Researcher: The target is a periplasmic heavy metal sensor from a Xanthomonadales bacterium: MKWLYLSMLLPVIAVAGPEQSPYSGQQSRPIKALSASQVKAYLEGQGMGYAKPAELNHYPGPRHVLELAGQLKLSASQLRQTRETERRMKESASALGAQLVELERSLDEAFASGQIDDDSLAGKIMQIAELDGQIRLAHLAAHLEMRRLLSSEQIVLYDQLRGYGSRHSREDHPSHEGAGHSH

The starting minibinder is: MSEEEAEEIEKELEELSKISKALAKRMLEIIESGDRYSPEAEKAFQQLIKARQAILRLRRELERLR

Backbone model:
Amino acid sequence: MKWLYLSMLLPVIAVAGPEQSPYSGQQSRPIKALSASQVKAYLEGQGMGYAKPAELNHYPGPRHVLELAGQLKLSASQLRQTRETERRMKESASALGAQLVELERSLDEAFASGQIDDDSLAGKIMQIAELDGQIRLAHLAAHLEMRRLLSSEQIVLYDQLRGYGSRHSREDHPSHEGAGHSH
Amino acid sequence: MSEEEAEEIEKELEELSKISKALAKRMLEIIESGDRYSPEAEKAFQQLIKARQAILRLRRELERLR
Repeated sequence: MKWLYLSMLLPVIAVAGPEQSPYSGQQSRPIKALSASQVKAYLEGQGMGYAKPAELNHYPGPRHVLELAGQLKLSASQLRQTRETERRMKESASALGAQLVELERSLDEAFASGQIDDDSLAGKIMQIAELDGQIRLAHLAAHLEMRRLLSSEQIVLYDQLRGYGSRHSREDHPSHEGAGHSH
Repeated sequence: MSEEEAEEIEKELEELSKISKALAKRMLEIIESGDRYSPEAEKAFQQLIKARQAILRLRRELERLR
């Protein structure tokens, strides 16, 4: 008896559901829209990427300026003002963050209980959007303050230390970082 | 006068900051435990919000006195 060549093109029974639902596993969260790490970030006034447009466009953030204070050679006045800017930013962002977490909890409860309609939904979403905008403003305003406080030389050095400098960027120019240019 | 008032506000801000940190830690423990709907969780959330609003209010008052 000669052999039977059966190419088993099995249908891929790999369940697409778990890999196709980014929400899989999140259904047991206390607040479904927020991970525990997001709640922590809001409650601590962490940046969460809110200030990315400032950070990446030469407007340093107060937290990292404090971490680099020695290398940036901050004056006593600059150090004091940076600490104050960071404190105001964190106090404002964390207070607003606690309110935002409560609104997200309230939205989650409204859906879970089935006590939600078009009007209450719109009201809750507008309040969440207002708080989100205020948190973003708290972070971005702090970066504006830092830009006014620091010298242009300190800002250039900050960007280099943070890895934003083109001289040290291997991600952007793997083949063109030749010799010869003064830094 | 206003220096004594500012010093009292600063002392109150220090105490509120400690309370706020403790409440935030408590809330994170509750969230991680999954018990966010309990009466204790609801109370702790409201206490945290109130403490932080008071901090912001006292900061504005302190700035007005300078």

Modeller: Every structure and binding effect discussed here is computed, not measured.

Researcher: Binder E42, on helix 2, forms a salt bridge with target R105. Does E42Y compromise binding relative to the starting design?

Modeller: Yes, predicted binding weakens. The tyrosine only grazes target E102 and R105, so it probably gives up a charge pair for little in return.

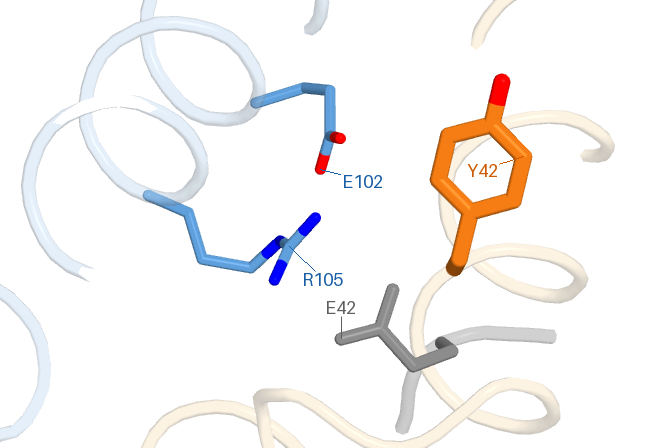
E42Y beside target E102 and R105, with the old side chain gray, the new one orange and target residues blue. Each close-up shows one of several predicted models, with close polar atoms joined by dashes; a bond that most other predictions lack is treated as absent in the text.

Researcher: On helix 1, binder L28 rests against target V39, K40 and L43. On helix 2, R59 pairs with target E91 and lies against R87. What happens if we go with L28Y and R59K?

Modeller: Predicted binding gets much weaker. The tyrosine loses target V39, while the lysine keeps the salt bridge but no longer packs against R87. Either mutation could be responsible.

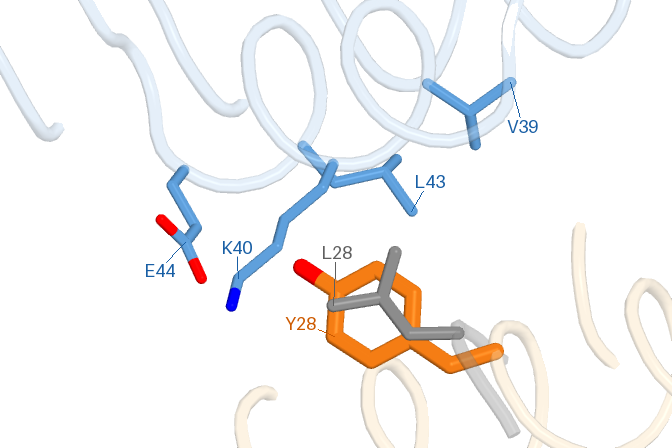
L28Y among target V39, K40, L43 and E44.

Researcher: Binder R52, on helix 2, hydrogen-bonds to the backbone of target L43 and S94 and contacts S94 and A95. Is the R52A variant a weaker or stronger partner?

Modeller: Far weaker, the prediction says. Alanine retains only target A95. Its methyl group cannot donate hydrogen bonds, which suggests the arginine anchors the binder by bridging two target segments.

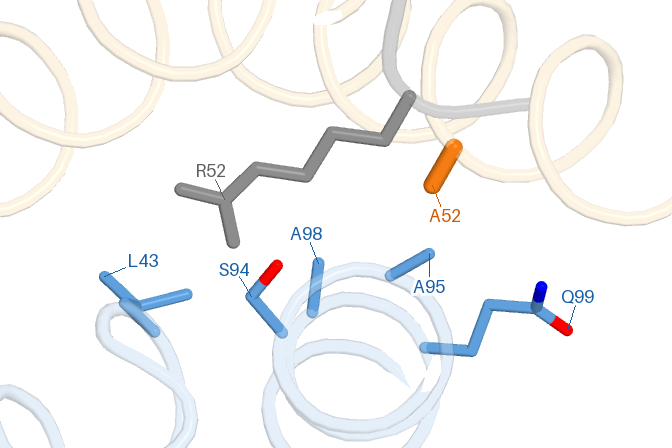
R52A with target L43, S94, A95, A98 and Q99.

Researcher: In the binder's loop, R36 touches target P30 and R105, hydrogen-bonds to the P30 backbone and pairs with D108. Does R36P, together with R52L at that bridging position, make the association less stable?

Modeller: Yes, the modelled association is less stable, and the binder sits differently. Proline makes a backbone hydrogen bond to target R88; leucine makes one to Q99 and contacts A95 and L96. Losing both arginines' polar contacts may free the binder to shift.

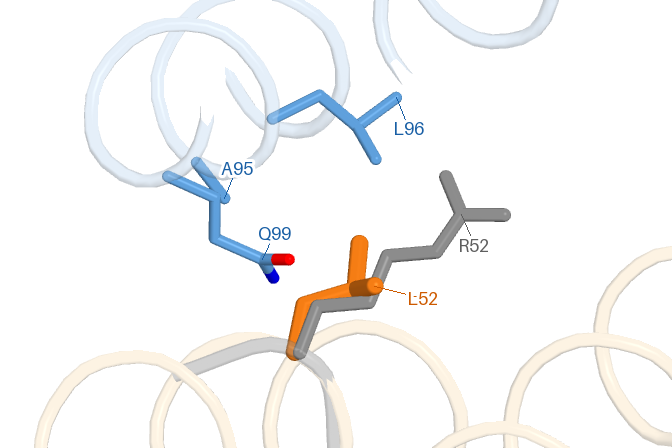
R52L near target A95, L96 and Q99, with the old binder laid onto the new pose.

Researcher: Binder I49, on helix 2, nestles against target A98, Q99 and E102. Is the I49W variant likely to gain or lose affinity?

Modeller: It is predicted to lose a great deal. No reliable arrangement of the complex emerges, so I can only infer that tryptophan is too bulky here.

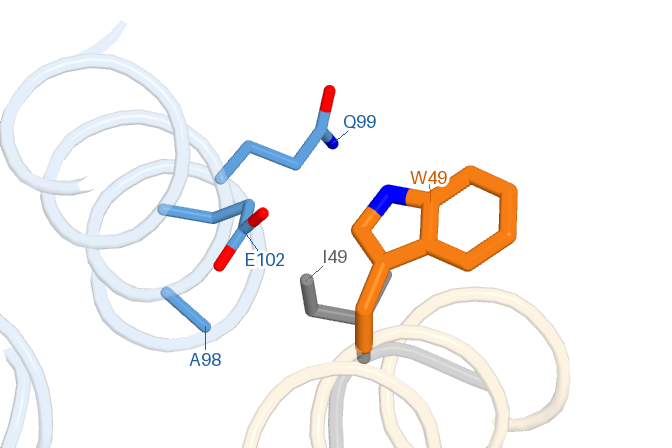
I49W with target A98, Q99 and E102.

Researcher: Back to binder L28, against target V39, K40 and L43. Does binding get worse or better with L28I?

Modeller: Most likely neither, going by the prediction. Isoleucine keeps only the contact with target K40, yet a similarly sized aliphatic side chain seems tolerated. The starting design remains the current lead.

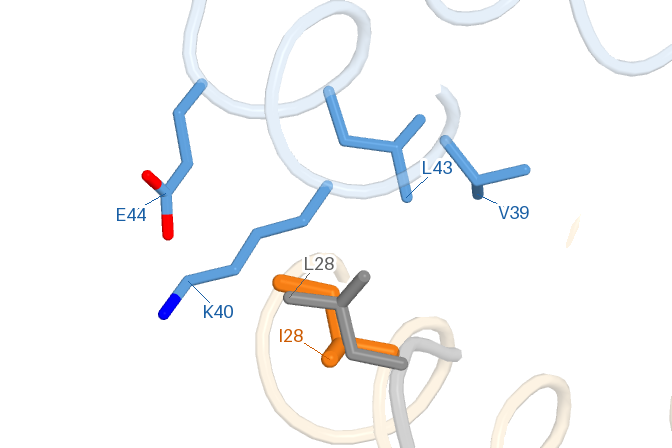
L28I among target V39, K40, L43 and E44.

Researcher: Does I49A, shortening the side chain that meets target A98, Q99 and E102, compromise binding?

Modeller: Yes, the predicted loss is large. Alanine reaches only target Q99, and new contacts from binder Q46 and Q53 do not compensate. Taken with the tryptophan result, this suggests the site needs a close fit.

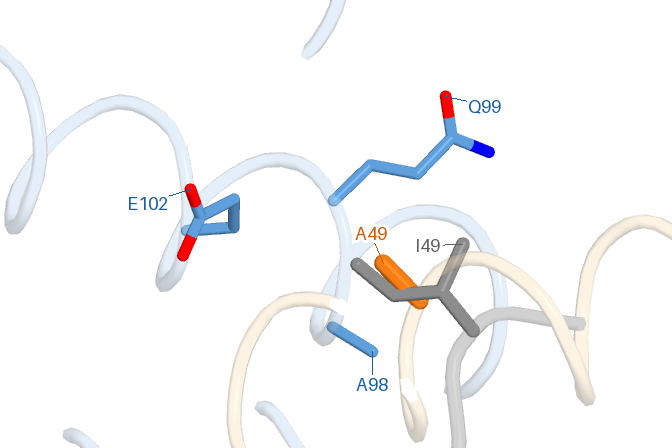
I49A with target A98, Q99 and E102.

Researcher: Binder Q46, on helix 2, just brushes target E102. What happens to binding with Q46K?

Modeller: It is predicted to improve, and this variant becomes the current lead. The lysine has no lasting partner, so contacts don't explain the gain. Longer-range attraction to the acidic target E102 is one possibility.

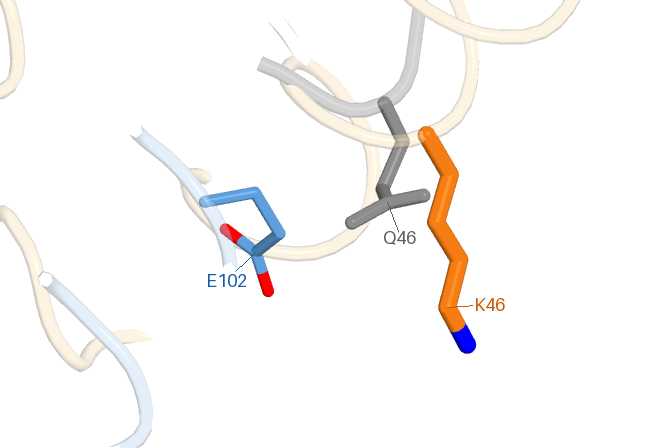
Q46K near target E102.

Researcher: In the current lead, binder E42 has no persistent target contact. Is the E42R variant a weaker or stronger partner?

Modeller: Neither, as computed, so it is not kept. Arginine forms a salt bridge with target E109 but sits near the positive R105, and attraction and repulsion may cancel.

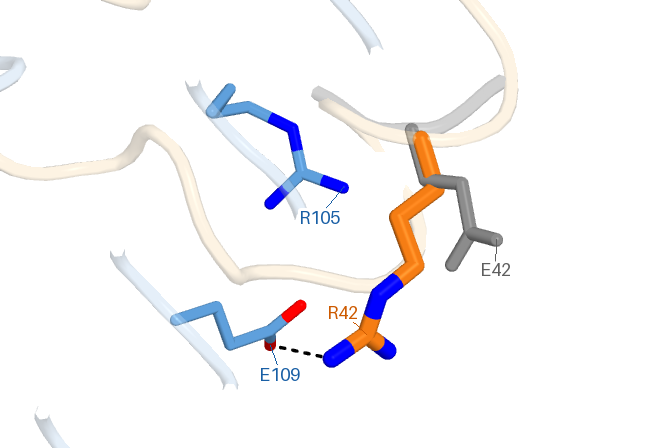
E42R with target R105 and E109.

Researcher: Binder I31, on helix 1, touches target P30 and the target's own I31. Binder I49 still meets target A98, Q99 and E102, and binder R52 holds the target's backbone. Do I31R, I49L and R52A together destabilize the association?

Modeller: Yes, severely in the prediction, with no dependable placement of the binder. R52A was already very damaging alone and may be enough, so this says little about the other two mutations.

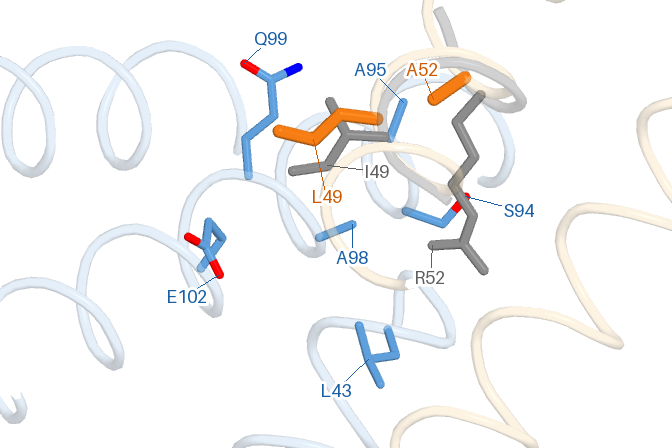
I49L and R52A laid onto the earlier design's pose, with target L43, S94, A95, A98, Q99 and E102.

Researcher: Assess whether I31V, trimming the binder side chain against target P30 and I31, is likely to gain or lose affinity.

Modeller: It is expected to lose affinity. Valine keeps target P30 and trades target I31 for V39. In this design, the shorter side chain may fill the space less well.

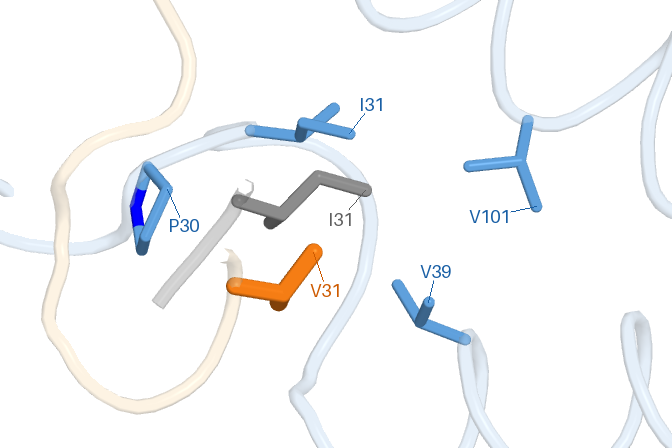
Binder I31V with target P30, I31, V39 and V101.

Researcher: Binder R59 lies against target R87 and pairs with E91, while binder E63, further along helix 2, skims target R88. Does binding get worse or better with R59Q and E63K?

Modeller: Much worse, by the prediction. Glutamine hydrogen-bonds to target E91 in place of the salt bridge, and lysine finds no stable partner. The lost charge pair or added positive charge near target R88 could each contribute.

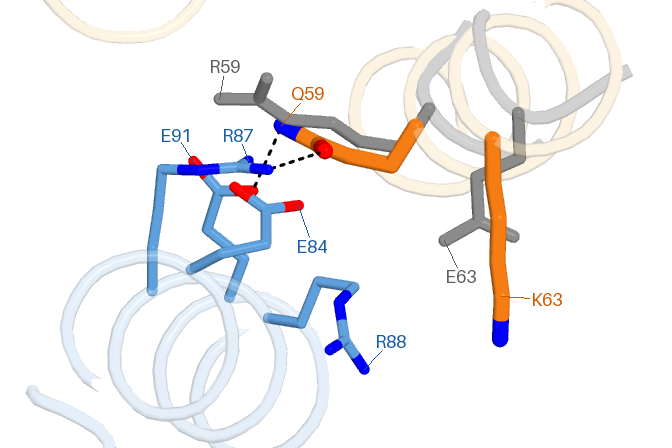
R59Q and E63K with target E84, R87, R88 and E91.

Researcher: In the binder's loop, Y37 contacts target R105 and E109 and hydrogen-bonds to D108. Binder D35, also in the loop, and E42 lack steady partners. Do D35E, Y37I and E42R compromise binding relative to the current lead?

Modeller: No, they are a predicted improvement, and all three carry forward. Binder E35 only grazes target P30, but I37 settles against target P30, I31 and R105. Binder R42 forms salt bridges with target E102 and E109. Loop packing and charge pairing may cooperate, although E42R alone made no difference and no single mutation can take the credit.

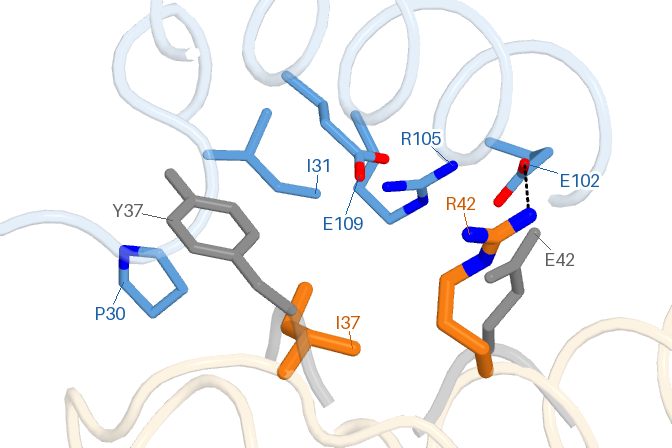
Y37I and E42R near target P30, I31, E102, R105 and E109, with the old binder laid onto the new pose.

Researcher: Binder I31 now rests on target A36 and V39. What happens if we go with I31V here?

Modeller: Predicted binding is roughly unchanged, and the current lead stays. Valine keeps both contacts. Binder I37 now covers target P30 and I31, which may be why the trimming no longer costs anything.

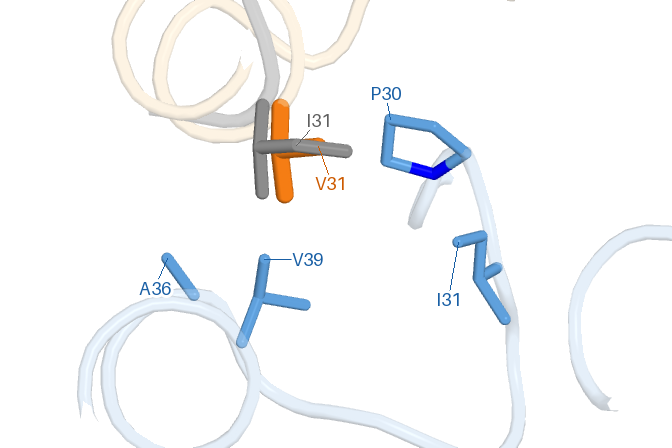
Binder I31V with target P30, I31, A36 and V39.

Researcher: Binder I49 still contacts target A98, Q99 and E102. Is the I49R variant a weaker or stronger partner?

Modeller: Far weaker, as modelled. Arginine touches only target Q99 and forms no salt bridge with E102, and binder F45 loses much of its packing. A compact hydrophobic side chain again seems to fit best.

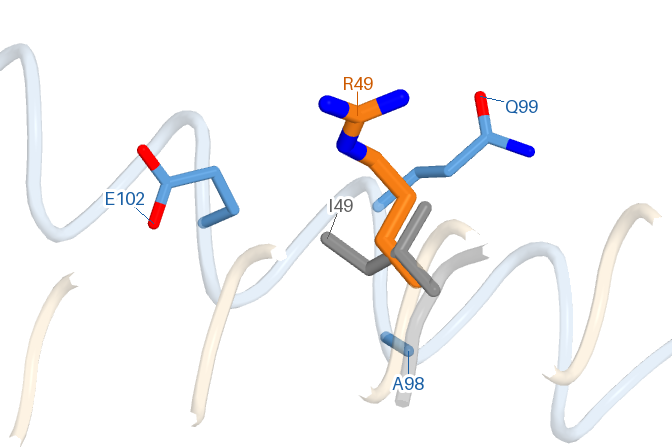
I49R with target A98, Q99 and E102.

Researcher: Binder L28 meets target V39, K40 and L43, and binder I31 meets target A36 and V39. Do L28I and I31V together make the association less stable?

Modeller: No, the predicted association becomes more stable, and both are kept. Isoleucine contacts target K40 and L43, valine retains A36 and V39, and binder M27 regains contact with target L43. I31V alone was neutral in this background, as was L28I in the starting design, so the gain seems to depend on context, perhaps through a better seating of helix 1.

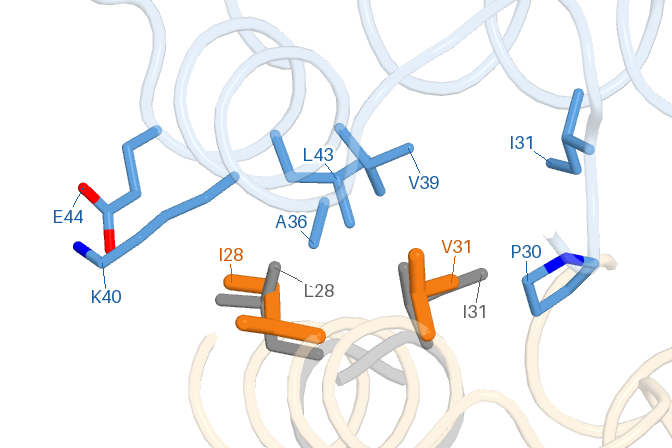
Binder L28I and I31V with target P30, I31, A36, V39, K40, L43 and E44.

Researcher: Which design is best overall?

Modeller: That last variant, which carries L28I, I31V, D35E, Y37I, E42R and Q46K. Its interface is confidently modelled, and it is predicted to bind far better than the starting design.

Its sequence is: MSEEEAEEIEKELEELSKISKALAKRMIEIVESGERISPEARKAFKQLIKARQAILRLRRELERLR

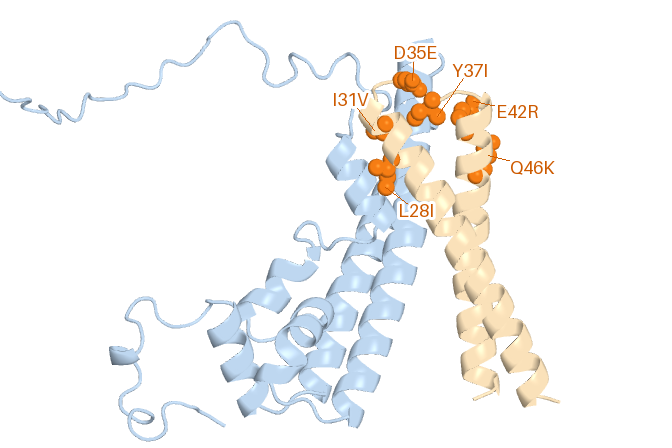
The final complex, with the target pale blue, the binder pale orange and side chains that differ from the start as orange spheres.

Researcher: What does this target want from a binder?

Modeller: The predictions favor a closely fitted helix 2. Binder F45 and I49 cover the target around A98 and E102, binder R52 hydrogen-bonds to the backbone of target L43 and S94, and binder L56 lies against target E91, S92 and A95. Arginine at binder 59 pairs with target E91 and looks worth keeping, though it was never changed alone.

On helix 1 and the loop, they favor branched hydrophobic side chains: isoleucine at 28 and valine at 31 against the target helix from A36 to L43, and isoleucine at 37 beside target P30 and I31. Arginine at binder 42 reaches target E109. These all helped in combinations, whereas lysine at binder 46 helped by itself.

Above all, the predictions argue against making binder position 49 tiny, bulky or positively charged, and against removing the arginine at 52.